Student: The target is GIY-YIG domain-containing protein.
Target sequence: MVCSKCKQPGHNVTSCNMVSPMTEPTYVPPEKKENTYYCYFLGQHNNWNGQTYNGYTTNLKRRLRQHNGEIKGGAWATTAKDNGSWSFIAVLTSSSWQSISRAMACEWNCRYPTRKKPRPKIYAGSEGRINSLSEIFTHIKDDVRLYIHPEFYDQSVNLNLPSHVTLCTNLDELSNK
The binder is a 75-residue minibinder.
Starting binder sequence: MSFVDFLRVYGDQFDDDELEEMYDIAVFVQEEIFEGRDGNSRSRRVRRYAKAEWGKKLEKLGYRFDENFNLVRIQ

Modelled complex:
């Protein structure tokens, strides 16, 4: 109902100039400006060729524990069977992601690199998902920090990452905060 | 509107953990429908769970699930 900083996404209402909306305070989420959205890719560290998963979160450590069945709240796709094998293979974040709408739109584009269903089979598995990043970044134009799991560093060198993408190495430190 | 689209617009109304679960379910159901697996027992259980967990809150926001798991406005 109330957006944190702007009017509802999906319409071109430039309500930023409207005095009435300023006199009717919207919910002001002071800590929301400090909240960081992550779009993540999971692979199975005991079988990188196996199933993958994409999602978003504000807390990487908690989310991974949920997917691995250590605590409640895992996704219906990841907690059904092989609990305990999920690892982040890539994580995206951007300081420009200041709304849930933007984070979810970015997560969808990660899930569907071509922006069409279904995802091409060449992008299956952990290696395929990493390879799909090149196409994802033809659509995501935000200044993004991209964190890659060490298993895929050599592969990531061959990605044609545009200048708005910064490749970062400290995924382990990021995902343990 | 789809559940995913609803969450993009109204997600601020929910706690972060709750929203992440809702999103996972919304995407899962959308994919099952697209793939023609929405008749499977898991897909049906997930949709029932979502209606039970969030149906009343969604109604207070003026929305309900239709038979295709889309959110429609309550007249």

Tutor: Every structure and outcome here is computed: what we discuss is a predicted shift in binding, and no measurement stands behind it.

Student: Trial 1 makes two substitutions in the binder, L7M on helix 1 and V27I on helix 2. Would you classify the double variant as affinity-enhancing, affinity-reducing or neutral toward the target?

Tutor: Affinity-reducing, by prediction, so the baseline stays as it is. In the baseline, L7 rests against M104, on a target helix, and V27 against R111, further along the same helix. M7 and I27 keep those contacts, but the binder settles differently: V4 reaches M104, while R8 and L19 lose it. The likely cost is that disturbed packing around M104. The two substitutions came together, so neither can be blamed alone.

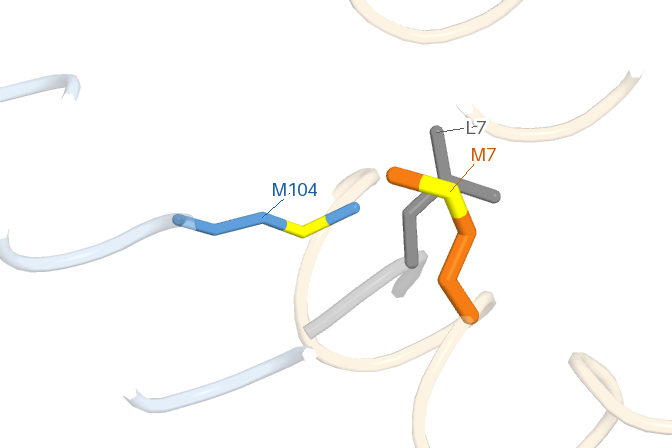
Close-up of binder substitution L7M beside target residue M104, with the old side chain in gray, the new one in orange and the target in blue. In every panel, a dashed line is a polar contact in that particular model; only those that persist from model to model count as bonds in the text.

Student: Trial 2 is L19I, on binder helix 2. What does it do to the strength of the complex?

Tutor: Nothing notable, according to the prediction, and the baseline keeps L19. Leucine here lies against target residues I100 and M104, and isoleucine touches the same two. The side chains are equally large and both greasy, which probably explains why this oily patch accepts either.

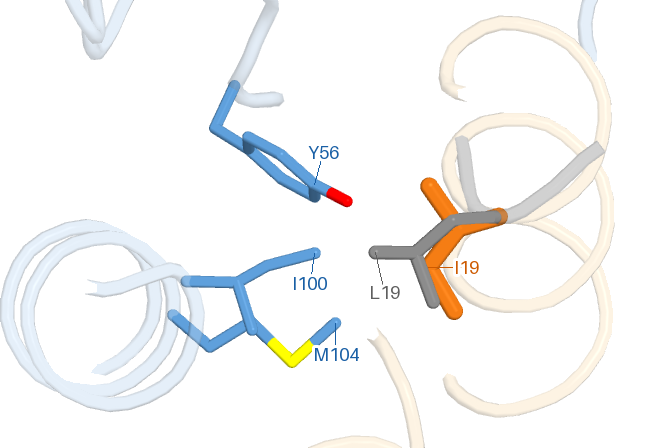
Close-up of binder substitution L19I near target residues Y56, I100 and M104.

Student: Trial 3 combines Y10K on helix 1 with L19V and Y23L on helix 2. We are deciding which designs to keep, so should this variant bind worse than the baseline?

Tutor: Yes, far worse in the prediction, and the baseline is unchanged. Y10 has no lasting contact with the target. L19 has the contacts we just saw, and Y23 lies against target residues Y56, M104 and E107 while hydrogen-bonding to E107. With all three substitutions, the model no longer places the binder reliably, so there are no new contacts to compare. One plausible factor is that leucine at 23 has neither tyrosine's ring nor its hydroxyl, but the trial doesn't separate the three changes.

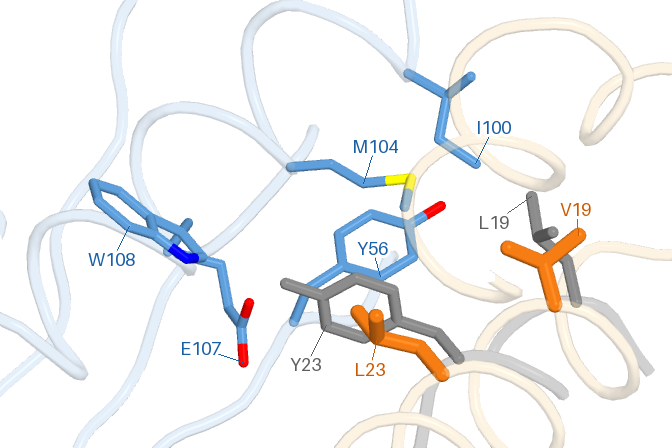
Close-up of binder substitutions Y23L and L19V near target residues Y56, I100, M104, E107 and W108.

Student: Trial 4 is a single substitution, I25M on helix 2. How would binding shift if the binder took it on?

Tutor: It would likely weaken, and by a large margin. The baseline retains I25, which sits against W76, a tryptophan in a target loop. With methionine, the predicted placement of the binder becomes unreliable. Perhaps a longer, more flexible side chain fits poorly against that ring, though without a dependable structure this is only a guess.

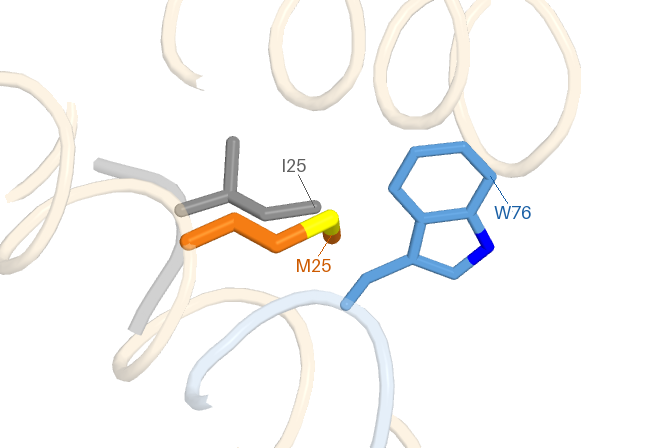
Close-up of binder substitution I25M beside target residue W76.

Student: Trial 5 pairs F28Y with F34E, both on helix 2. Affinity-enhancing, affinity-reducing or neutral?

Tutor: Affinity-enhancing, by prediction, so both substitutions are carried into the new baseline. F34 lies against K117, a lysine in a target loop, and E34 replaces that contact with a salt bridge. Pairing a negative charge with the lysine is a sensible reason for the gain. Position 28 has no steady target contact before or after, so its share is unknown. Elsewhere, binder D24 now also touches Y53, and R42 touches A80.

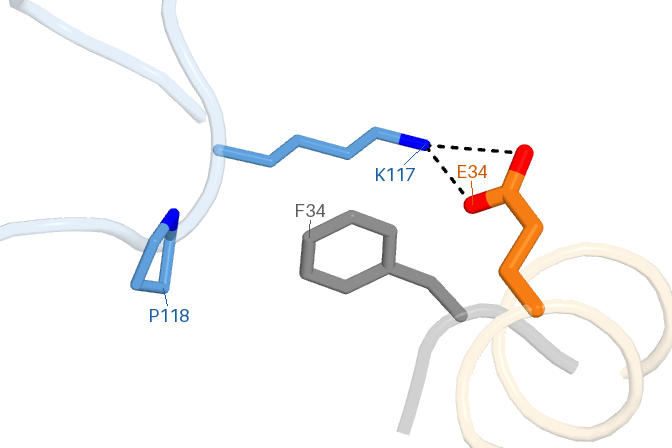
Close-up of binder substitution F34E near target residues K117 and P118.

Student: Trial 6 puts Y23H on helix 2 together with V46Y on helix 3. What does the pair do to the strength of the complex?

Tutor: It weakens it greatly, in the model's estimate, and the baseline stands. H23 keeps its contacts with target residues Y56 and M104 and its hydrogen bond to E107, but no longer lies against E107. Y46 still sits on W76, as V46 did. Around them, R8 loses M104, D17 loses R62, and E20 trades a hydrogen bond with T58 for one from its own backbone to Y56. Histidine's smaller, more polar ring may suit the site around 23 less well, but this pair can't say which substitution matters.

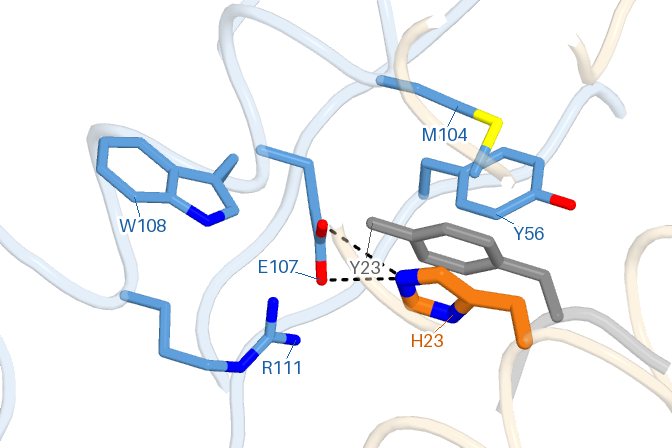
Close-up of binder substitution Y23H near target residues Y56, M104, E107, W108 and R111.

Student: Trial 7 is R8K, on helix 1. If we are choosing designs to keep, should it bind worse than the baseline?

Tutor: No, it is predicted to bind better, and K8 joins the baseline. R8 lies against M104; K8 does too, and adds S101 on the same target helix. Binder D16 also gains a hydrogen bond to T58, while R42 lets go of A80. Both side chains are positively charged, so charge alone doesn't explain the gain. Lysine's slimmer end may simply fit better here.

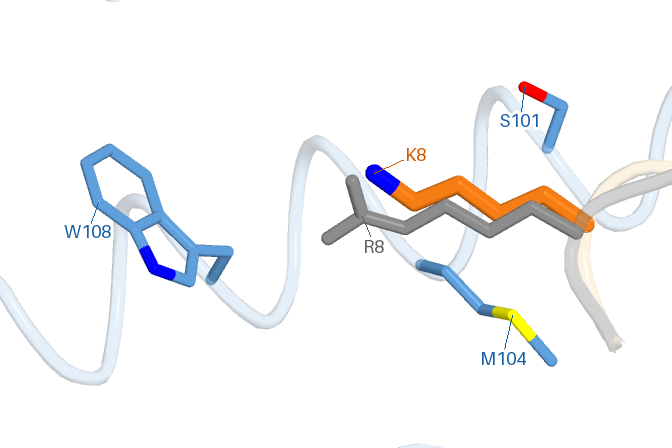
Close-up of binder substitution R8K near target residues S101, M104 and W108.

Student: Trial 8 tests Y23H by itself. How would binding shift?

Tutor: It would probably weaken, again by a large margin, so Y23 stays in the baseline. This isolates the substitution: histidine at 23 is enough to cause a large predicted loss. H23 still touches target residues Y56, M104 and E107, but its hydrogen bond to E107 is gone. That bond survived in trial 6, which also did far worse, so its loss can't be the whole story. The better inference is that this pocket favors tyrosine's larger, less polar ring. Nearby, K8 loses S101 and D24 loses Y53, while R42 gains W76.

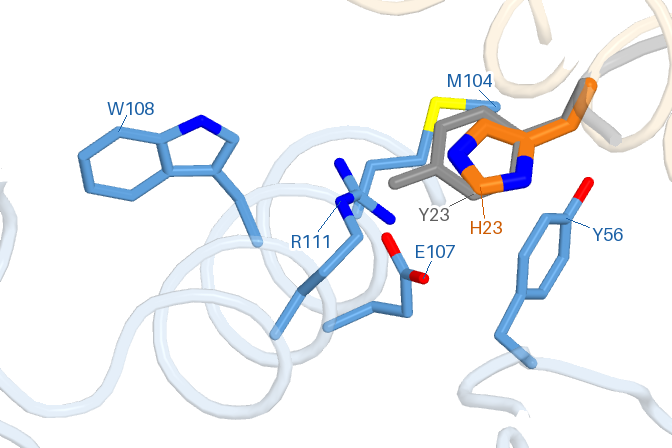
Close-up of the single binder substitution Y23H near target residues Y56, M104, E107, W108 and R111.

Student: Trial 9 has Y23H again, now with F3L and Q13N, both on helix 1. Would you call it affinity-enhancing, affinity-reducing or neutral?

Tutor: Affinity-reducing, and strongly so in the prediction; none of the three enters the baseline. Positions 3 and 13 have no steady target contact with either residue. H23 behaves as it did alone, keeping its neighbors without the hydrogen bond to E107. D24 loses Y53, and E31 loses its hydrogen bond to Y112. The known cost of Y23H could account for the result, so F3L and Q13N can't be judged from it.

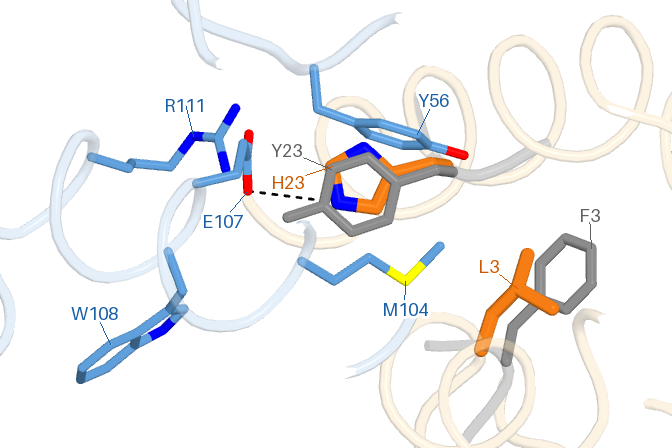
Close-up of binder substitutions Y23H and F3L, with target residues Y56, M104, E107, W108 and R111.

Student: Trial 10 joins Y23H to S41A, on helix 3. What happens to the strength of the complex?

Tutor: It is predicted to weaken greatly, leaving the baseline as it was. Position 41 has no steady contact with the target as serine or as alanine. The contact changes match those of Y23H alone: no hydrogen bond to E107, K8 off S101, D24 off Y53 and R42 on W76. S41A evidently doesn't rescue the histidine, and its own effect remains unknown.

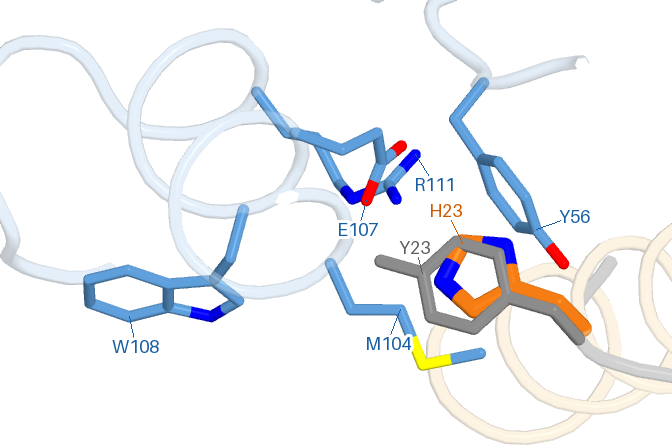
Close-up of binder substitution Y23H, from the variant that also carries S41A, near target residues Y56, M104, E107, W108 and R111.

Student: Trial 11 is D12Y alone, near the end of helix 1. Should this one bind worse than the baseline?

Tutor: Yes, worse by prediction, though not drastically, so D12 remains. Aspartate makes only marginal contact with target residue I100, and the much larger tyrosine does no more. The one recorded loss is K8's contact with S101. That may contribute, but the contacts don't really explain the result.

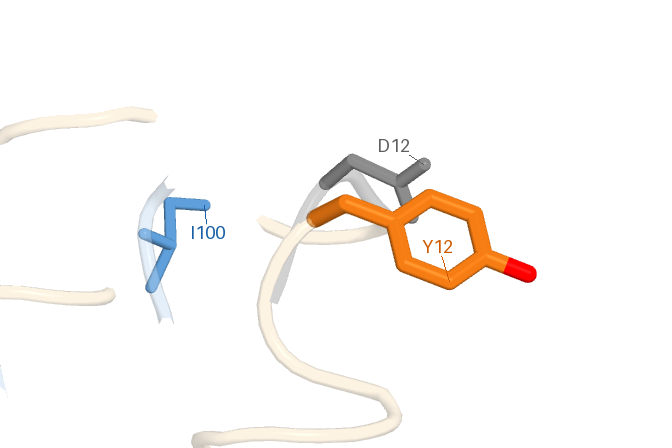
Close-up of binder substitution D12Y beside target residue I100.

Student: Trial 12 combines G11W on helix 1, Y23M on helix 2 and R45Y on helix 3. How would binding shift?

Tutor: It would likely weaken a great deal, and the baseline is kept. W11 gains broad contact with target residues S99, I100, S101 and M104, where G11 only grazed I100. But the binder shifts position: L7 loses M104, and K8 loses both S101 and M104. M23 keeps Y56 alone, without M104 or E107, and Y45 gives up a slight contact with W76. Y28 and R42 reach W76, and L19's backbone hydrogen-bonds to Y56. The new contacts apparently don't repay the lost ones, though the trial can't divide the blame.

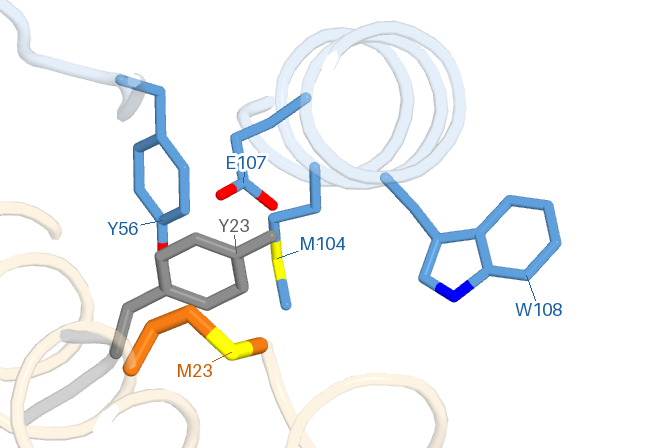
Close-up of binder substitution Y23M near target residues Y56, M104, E107 and W108.

Student: Trial 13 brings back D12Y, with Q13N beside it and I25T on helix 2. Affinity-enhancing, affinity-reducing or neutral?

Tutor: Affinity-enhancing, in the prediction, and all three substitutions enter the baseline. Y12 still only grazes target residue I100, and position 13 still has no steady contact. T25 keeps I25's place against W76, and Y28 now touches that tryptophan too. That extra aromatic contact may help. Since D12Y alone was predicted to be worse, the benefit probably depends on its companions, but which one is unresolved.

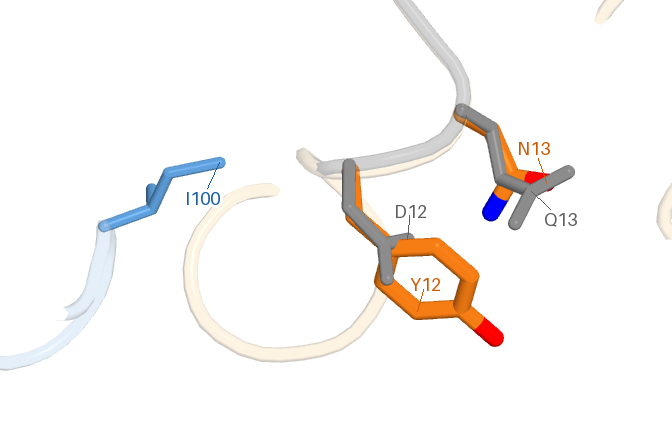
Close-up of binder substitutions D12Y and Q13N near target residue I100.

Student: Trial 14 changes L7H and K8E on helix 1 and D24M on helix 2. What does this do to the strength of the complex?

Tutor: It weakens it greatly, by prediction, and the baseline is unchanged. D24 has a salt bridge with target residue R63, a hydrogen bond to Y53, and contact with Y53 and A75. M24 keeps only the contact with Y53. An uncharged side chain can't replace that salt bridge, a likely part of the loss. H7 touches I100, S101 and M104, while E8 swaps K8's contacts for a hydrogen bond to S101. The binder also shifts, E20 loses its hydrogen bonds to T58, and D17 exchanges contact with R62 for a salt bridge. The three substitutions remain entangled.

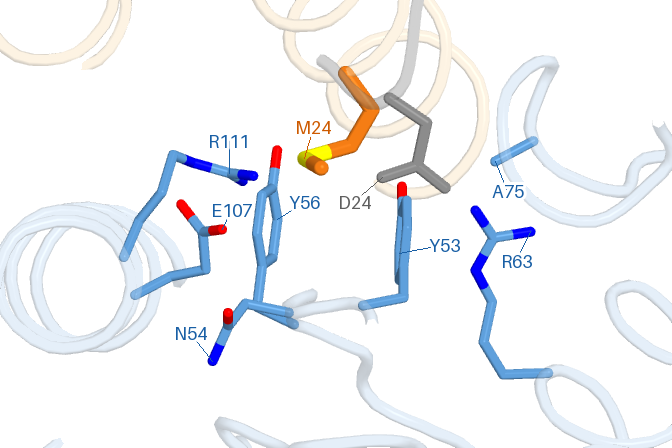
Close-up of binder substitution D24M near target residues Y53, N54, Y56, R63, A75, E107 and R111.

Student: Trial 15 makes E20Q and D24G on helix 2 and R42Q on helix 3. Should it bind worse than the baseline?

Tutor: Yes, far worse in the prediction, so nothing is carried forward. E20 has a salt bridge with target residue R62 and hydrogen bonds to T57 and T58. Q20 keeps only a hydrogen bond to the backbone of Y56 and contact with Y56 and R63. G24 retains a faint touch on Y53, and Q42 loses R42's hydrogen bond to the backbone of W76. Removing two negative charges facing arginines is a plausible cause, but the binder also shifts, and L7 and D16 lose their contacts. No single substitution can be held responsible.

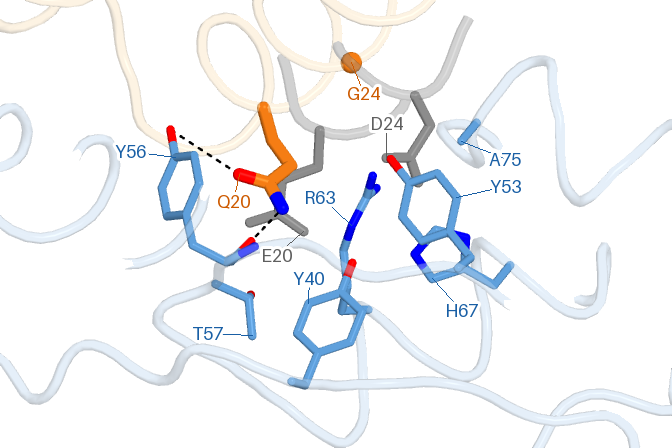
Close-up of binder substitutions E20Q and D24G near target residues Y40, Y53, Y56, T57, R63, H67 and A75.

Student: Which design comes out best overall, then?

Tutor: The baseline set in trial 13, carrying F28Y, F34E, R8K, D12Y, Q13N and I25T. It is predicted to bind far better than the starting design.
Final binder sequence: MSFVDFLKVYGYNFDDDELEEMYDTAVYVQEEIEEGRDGNSRSRRVRRYAKAEWGKKLEKLGYRFDENFNLVRIQ

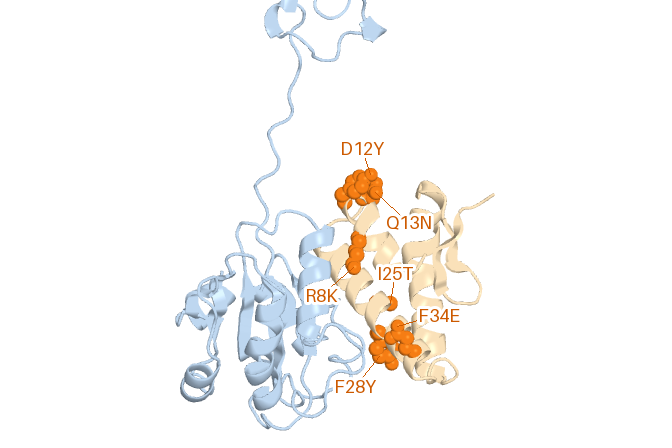
The whole final complex, with the target in pale blue, the binder in pale orange and the side chains that differ from the start as orange spheres.

Student: What does this target want from a binder?

Tutor: The predictions favor a helix 2 that carries most of the interface. Position 23 gives the clearest lesson: keep tyrosine against target residues Y56, M104 and E107. Histidine alone is predicted to be far worse, and leucine and methionine appear only in failing combinations. Around target residues I100 and M104, position 19 wants a greasy side chain, with leucine and isoleucine about equal, and position 8 favors lysine over arginine.

Facing target arginines R62 and R63, the predictions favor keeping acids at 20 and 24, though those positions were only changed in company. A glutamate at 34 suits K117, with the same doubt because F28Y came with it. Against W76, avoid methionine at 25; threonine is accepted within a favorable trio. Finally, be wary of D12Y by itself, and of adding bulk such as G11W for extra contacts: in that combination, more contact at one spot came with losses elsewhere.